The binding site on this ESAT-6-like protein is a long helical surface where aliphatic and aromatic side chains are interspersed with charged and polar ones. A binder has to fit that uneven shape and make up for the water it displaces from any polar group it covers. The starting point is an 82-residue minibinder with four helices. All structures and binding effects here are computed, not measured, and could be mistaken.

Target sequence: MDKVQMKYEELEQIATRLAEWSSRTQAAGQKFRQQFQVLQGGGWIGRGFDKFADESESLLLPAVQKLEDVLEQVSNIIRQSVERMQQAEEEARGRFNF

Starting binder: SDKKLEKKMKKFIKLAEDPDSKPEDIEKAGIKILFNLLGKDDVKELLKDLKEAAEKFPDAGDKKFKELEKMLEEELEEMEED

In silico complex, binder last:
């Protein structure tokens, strides 16, 4: 296995791990919402901000979505770039089936 | 039970209720809470994976990617300071 193929395998593994982090972010978002509700229901925030706490929960979803999207986008960019580099190497070797 | 998580959640709520807060600041506070929920070891592993991606594939490094690395580094320093 040559060094170029090992490099592409490493990049594919990085892209897979970033996609897994995106999935873990989604799961953490659910736990985030559960923890927010526990704090609100337990009263340990210490102030009567229950009205604003409900509004603040709706702001959590955009933050979770932003991180999830960044990780997924970077994973997709890496995978697409590996595919382009492999195609460019195939063309440079002059082997076309067209 | 995590006092650091409680402090971050209180800060998030105060930013959200303040009409002068910028949307970017509210978003960053929310993301820092998510990093706390992941935990120190997962934050280290994520930062390692992001740095490896940036080193081996520099074209992936847009502004959002670099900002994420910076936020992870800052959160990891806070976790190591207790």

Each candidate is an edit of the reference, the best binder so far, and is compared with it.

The first candidate is Ile13→Arg in helix 1, where the isoleucine rests against target Phe36. Binding is predicted to improve. The arginine lies against target Phe52 and forms a salt bridge with target Glu55, while binder Ala16, Ile33 and Leu34 pick up contacts around target Leu59 and Leu60. A long hydrocarbon stem with a positive tip probably suits a spot where a ring adjoins an acid. This candidate becomes the reference.

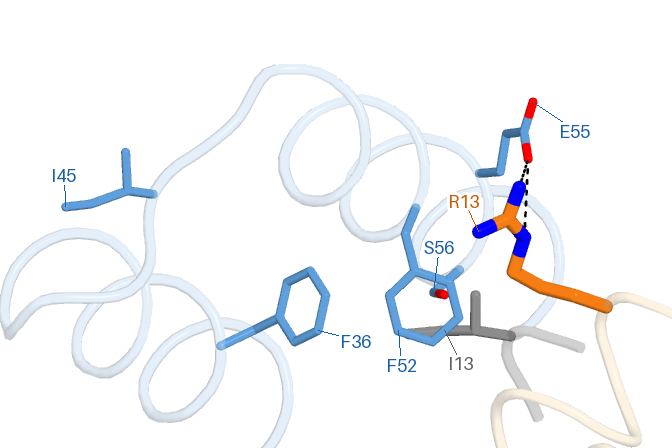
Ile13→Arg, with the old side chain in gray, the new one in orange, and target residues including Phe36, Phe52 and Glu55 in blue. Throughout, dashed lines are the polar contacts of just the one model drawn; the description keeps to bonds found in a majority of the models.

Glu27→Trp replaces a helix 2 glutamate that touches target Lys66. The model suggests that this makes the binder less potent than the reference. The indole reaches target Ala63 as well as Lys66, but the added packing may not repay the loss of a negative charge beside the lysine.

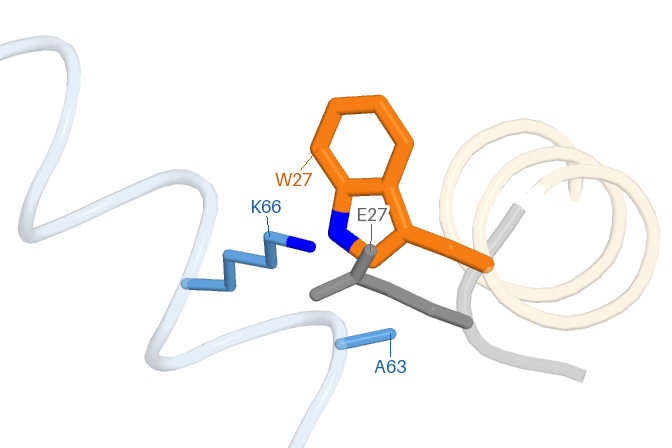
Glu27→Trp beside target Ala63 and Lys66.

Leu34→Tyr alters a helix 2 residue that meets target Leu60, Ala63 and Val64. The computed verdict on binding is neutral, so the reference stands. The tyrosine hydrogen-bonds to target Thr25 and touches target Ala28, Val64 and Leu67. Binder Leu37 and Leu38 lose contact with that alanine, so gains and losses may cancel.

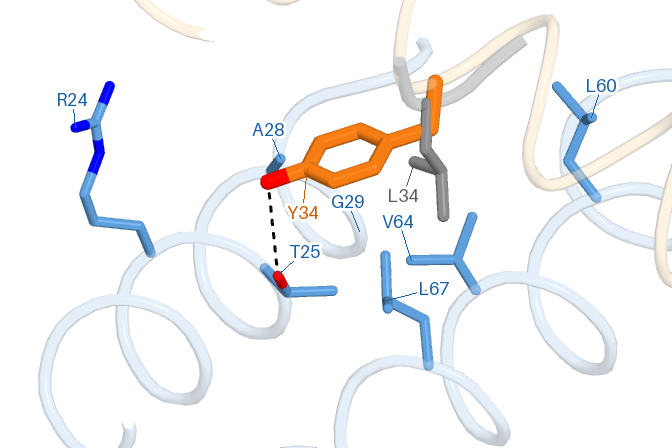
Leu34→Tyr among target Thr25, Ala28, Leu60, Val64 and Leu67.

Met9→Arg changes a helix 1 side chain lying against target Phe32 and Ser56. It leaves the predicted hold on the target far looser. The arginine keeps the Phe32 contact and hydrogen-bonds to target Gln35, which is probably poor compensation for bringing a charge into largely nonpolar surroundings.

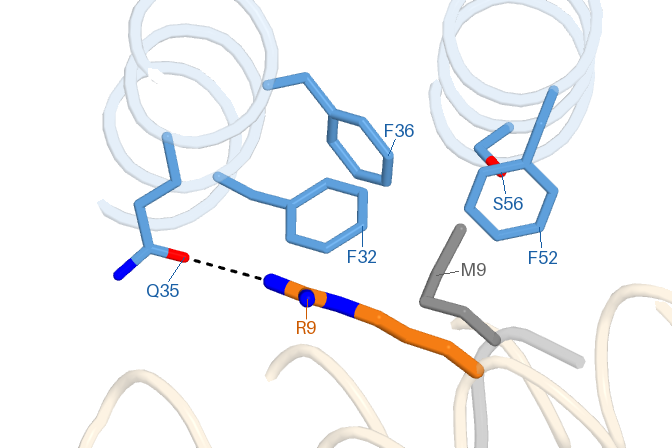
Met9→Arg near target Phe32, Gln35, Phe36 and Ser56.

Leu37→Phe enlarges a helix 2 residue seated on target Ala28 and Phe32. The expected effect on binding is unfavorable. The ring keeps both partners and adds target Lys31 and Gln35, while binder Leu34 loses target Leu60. Its bulk may disturb neighboring packing, though the contacts give no clear cause.

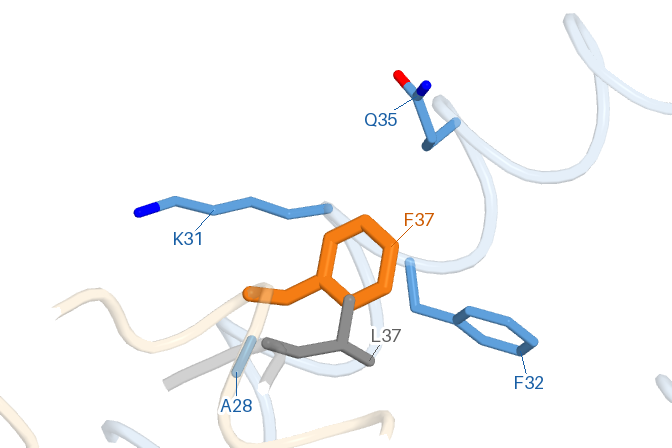
Leu37→Phe with target Ala28, Lys31, Phe32 and Gln35.

Leu38→Asp edits the next residue, which also touches target Ala28. Predicted binding is severely impaired. The model cannot place this candidate on the target with confidence, so its contacts are unknown. The cost of stripping water from a carboxylate at a nonpolar contact is a plausible cause.

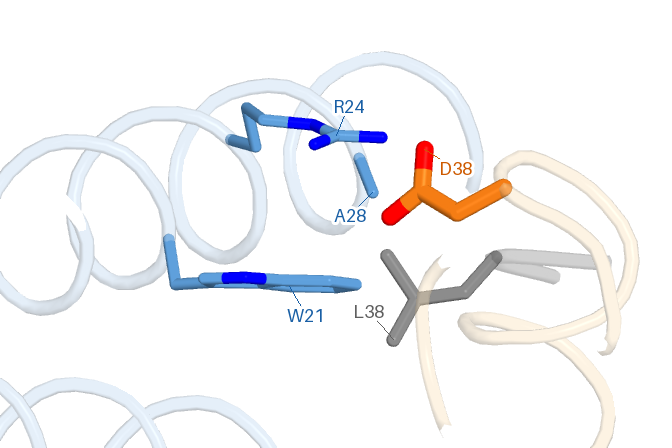
Leu38→Asp near target Trp21, Arg24 and Ala28.

Leu34→Ile returns to the leucine that meets target Leu60, Ala63 and Val64. The edit is expected to make the binder more potent. The isoleucine sits against target Val64 and Leu67, and binder Arg13 gains a hydrogen bond to the backbone of target Phe52. Tyrosine reaches the same valine and leucine without benefit, so the compact, branched shape may be what seats the binder better. The reference now carries Ile13→Arg + Leu34→Ile.

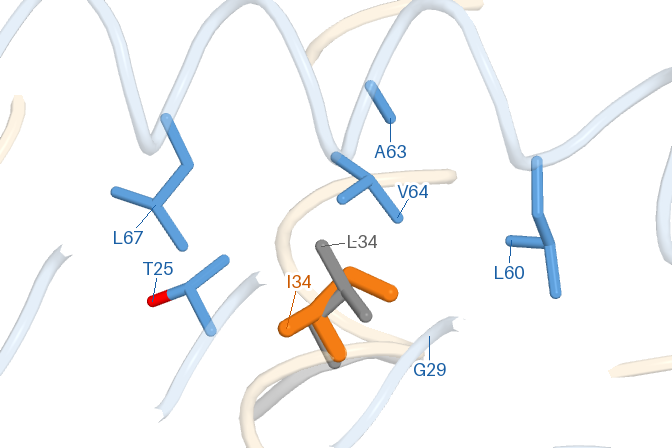
Leu34→Ile among target Leu60, Ala63, Val64 and Leu67.

Glu27→Trp comes up again on this reference, where the glutamate still touches target Lys66. The predicted verdict is unfavorable. The tryptophan again covers target Ala63 and Lys66, and the repeat supports the inference that an acid serves better here than a large ring.

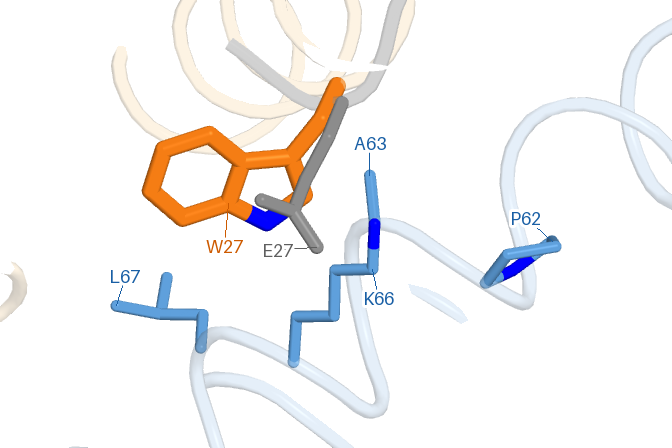
Glu27→Trp with target Pro62, Ala63, Lys66 and Leu67.

Glu45→Ile replaces a helix 3 glutamate lying against target Trp21. It loosens the modelled hold on the target. The isoleucine touches the same ring, so local contacts do not explain the result. A polar side chain may simply suit this position better.

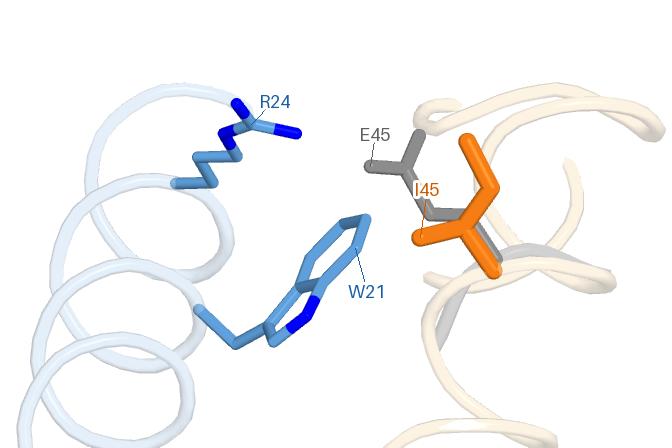
Glu45→Ile beside target Trp21 and Arg24.

Leu68→Gln changes a helix 4 leucine that rests on target Leu67. The computed effect on binding is strongly unfavorable. The glutamine still reaches Leu67, and contacts along binder helix 1 rearrange. An amide pressed against hydrocarbon probably gives up hydrogen bonds to water without finding replacements.

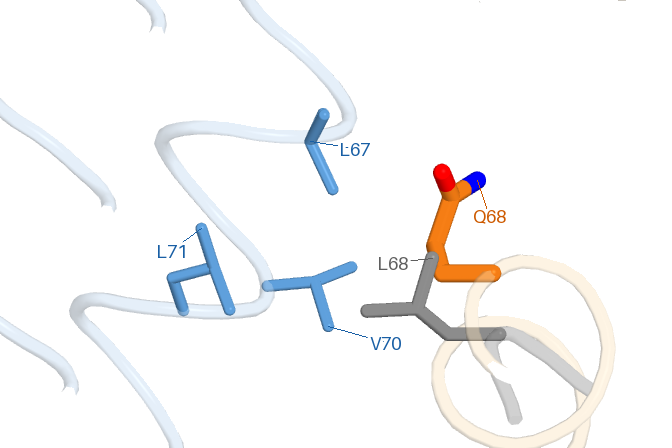
Leu68→Gln near target Leu67, Val70 and Leu71.

Glu52→Tyr swaps out a helix 3 glutamate that touches target Ile14 and forms a salt bridge with target Arg17. Binding is predicted to suffer. The tyrosine keeps the Ile14 contact and hydrogen-bonds to target Glu10, but the salt bridge is gone and is likely the more valuable interaction.

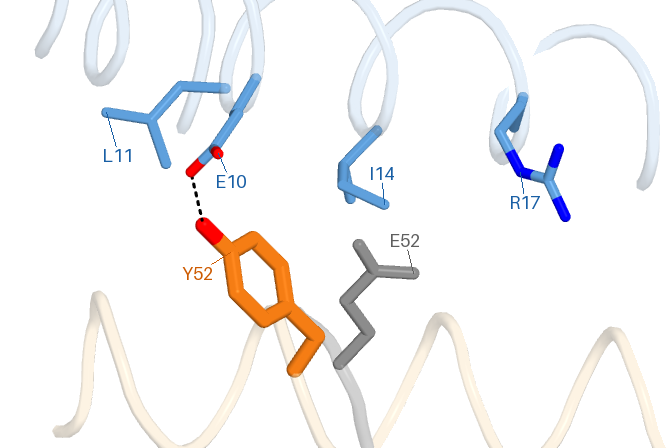
Glu52→Tyr with target Glu10, Ile14 and Arg17.

Glu6→Gln neutralizes a helix 1 residue that touches target Phe36 and hydrogen-bonds to target Gln40. The candidate is modelled as about equally potent and is not adopted. The glutamine moves to target Leu39 and nearby contacts shift, suggesting that this end of the helix has comparable ways to settle.

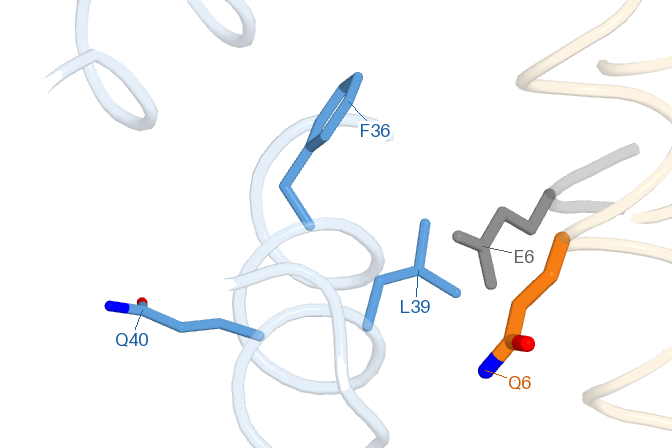
Glu6→Gln beside target Phe36, Leu39 and Gln40.

Phe65→Thr shrinks a helix 4 side chain in contact with target Val74. The computed verdict on binding is favorable. The threonine keeps that contact, while binder Leu50 now reaches target Leu18 and binder Phe57 reaches target Val82. Removing the ring may let these nonpolar surfaces close together, outweighing a lost salt bridge between binder Lys56 and target Glu10. The edit joins the reference.

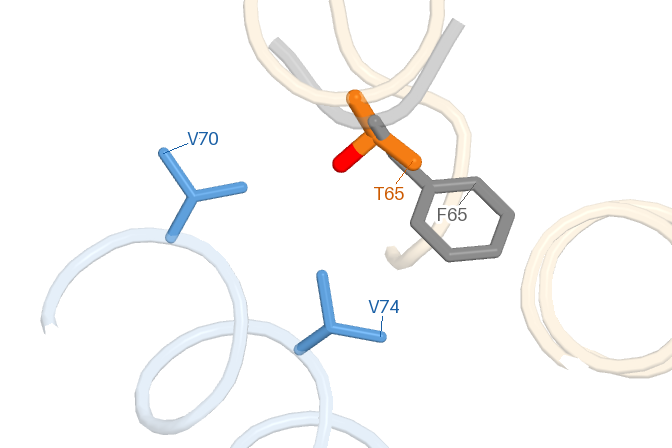
Phe65→Thr next to target Val70 and Val74.

Lys64→Asp reverses a positive charge on helix 4 that sits close to target Lys66. It leaves the predicted hold about as it was, and the lysine stays. The aspartate turns a like-charge pairing into a salt bridge, but water may screen both enough that the difference matters little.

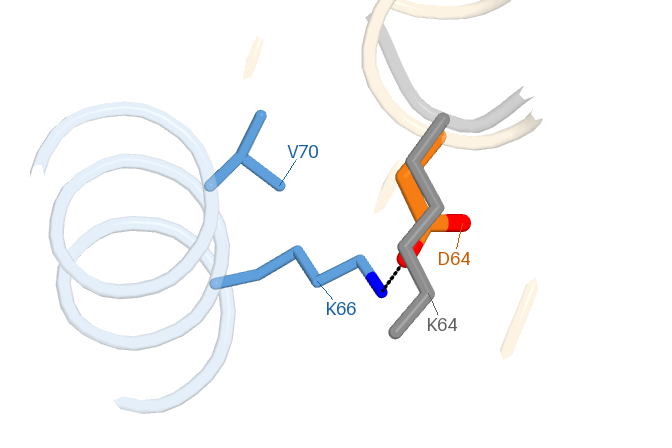
Lys64→Asp near target Lys66 and Val70.

Leu15→Ala trims a helix 1 residue with no lasting contact to the target. No appreciable effect on binding is predicted, and the reference is retained. The alanine also lacks a steady partner, consistent with a position outside the interface.

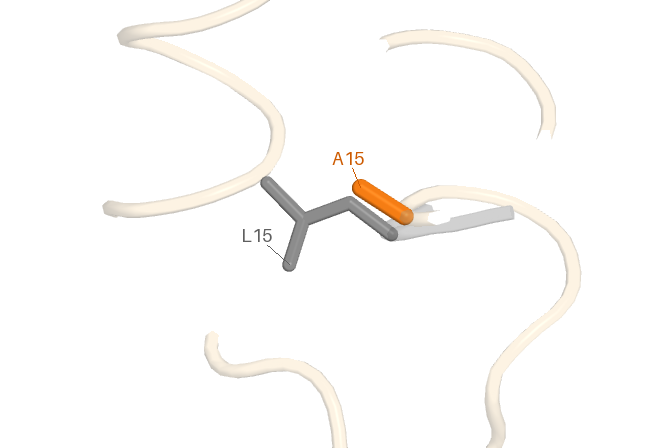
Leu15→Ala, with no target residue close enough to be drawn.

Asp59→Glu lengthens a loop residue that only grazes target Ile77 and Arg84. Modelled binding is essentially unchanged, so the edit is not kept. The glutamate lies against Ile77, hydrogen-bonds to target Ser81 and forms a salt bridge with Arg84. The cost of immobilizing and dehydrating a flexible side chain may offset these gains.

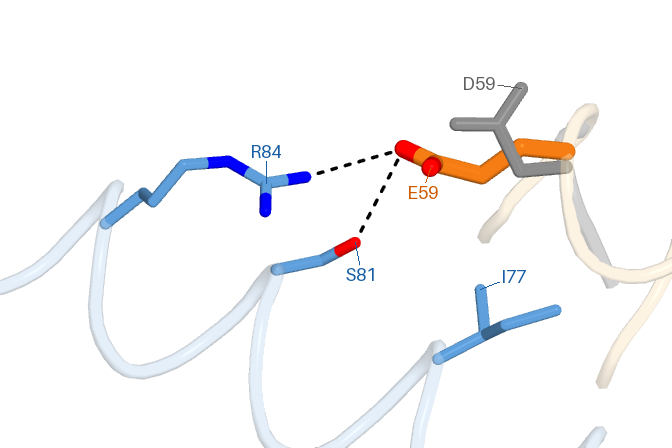
Asp59→Glu with target Ile77, Ser81 and Arg84.

Asp42→Ala removes a helix 3 carboxylate that touches target Trp21 and pairs with target Arg24. The binder is expected to remain about as potent, and the reference stands. The alanine preserves the Trp21 contact without the salt bridge, which suggests that this charge pair contributes little overall.

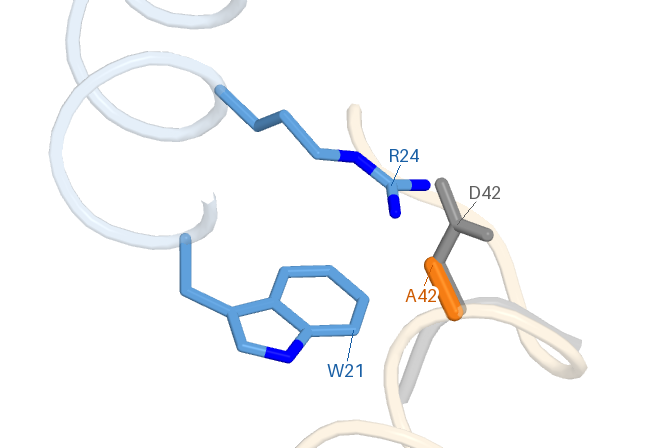
Asp42→Ala beside target Trp21 and Arg24.

Glu52→Ala shortens the glutamate that lies on target Ile14 and pairs with target Arg17. The predicted verdict is unfavorable. The alanine scarcely reaches Ile14 and cannot form the salt bridge, and binder Arg13 also loses its pairing with target Glu55. Since both tyrosine and alanine fall short here, the lost bridge to Arg17 is the likeliest shared cause.

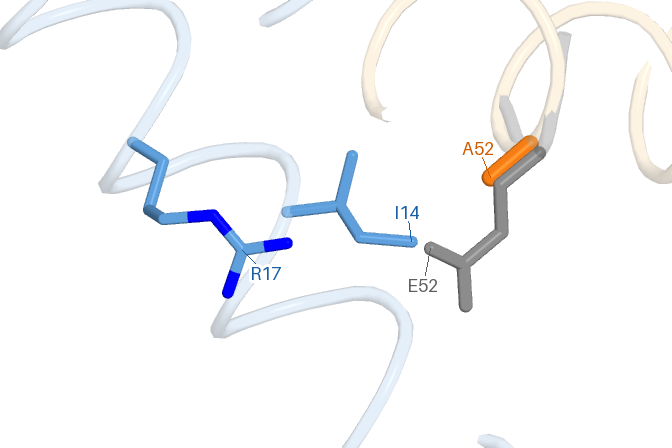
Glu52→Ala near target Ile14 and Arg17.

The best design overall is Ile13→Arg + Leu34→Ile + Phe65→Thr. It is predicted to bind far better than the starting binder, and its interface is modelled with confidence.

Final binder: SDKKLEKKMKKFRKLAEDPDSKPEDIEKAGIKIIFNLLGKDDVKELLKDLKEAAEKFPDAGDKKTKELEKMLEEELEEMEED

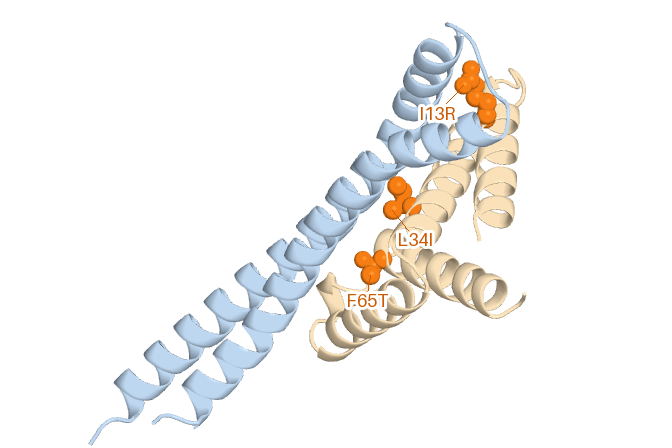
The final complex, with the target in pale blue, the binder in pale orange, and the side chains changed from the start as orange spheres.

For this target, the predictions favor a nonpolar center with closely fitted side chains. Binder Met9, Phe12, Ile33, Ile34, Leu37, Leu38 and Leu68 cover the surface around target Ala28, Phe32, Leu60, Val64 and Leu67, and binder Leu50 and Phe57 extend the packing to target Leu18, Ile78 and Val82. Shape appears to count for more than size: isoleucine is preferred at binder position 34, leucine over phenylalanine at 37, and threonine over phenylalanine at 65.

Around that center, the predictions favor long charged side chains that also lie against the target: binder Arg13 at target Phe52 and Glu55, binder Glu52 at target Ile14 and Arg17, binder Glu27 beside target Lys66, and binder Glu45 on target Trp21. A salt bridge alone is no assurance of benefit, since adding one at binder position 59 or 64, or removing one at 42, barely changes predicted binding. The predictions argue against the aromatic replacements tried at binder positions 27, 37 and 52, and most strongly against charged or polar groups in place of the nonpolar side chains at 9, 38 and 68.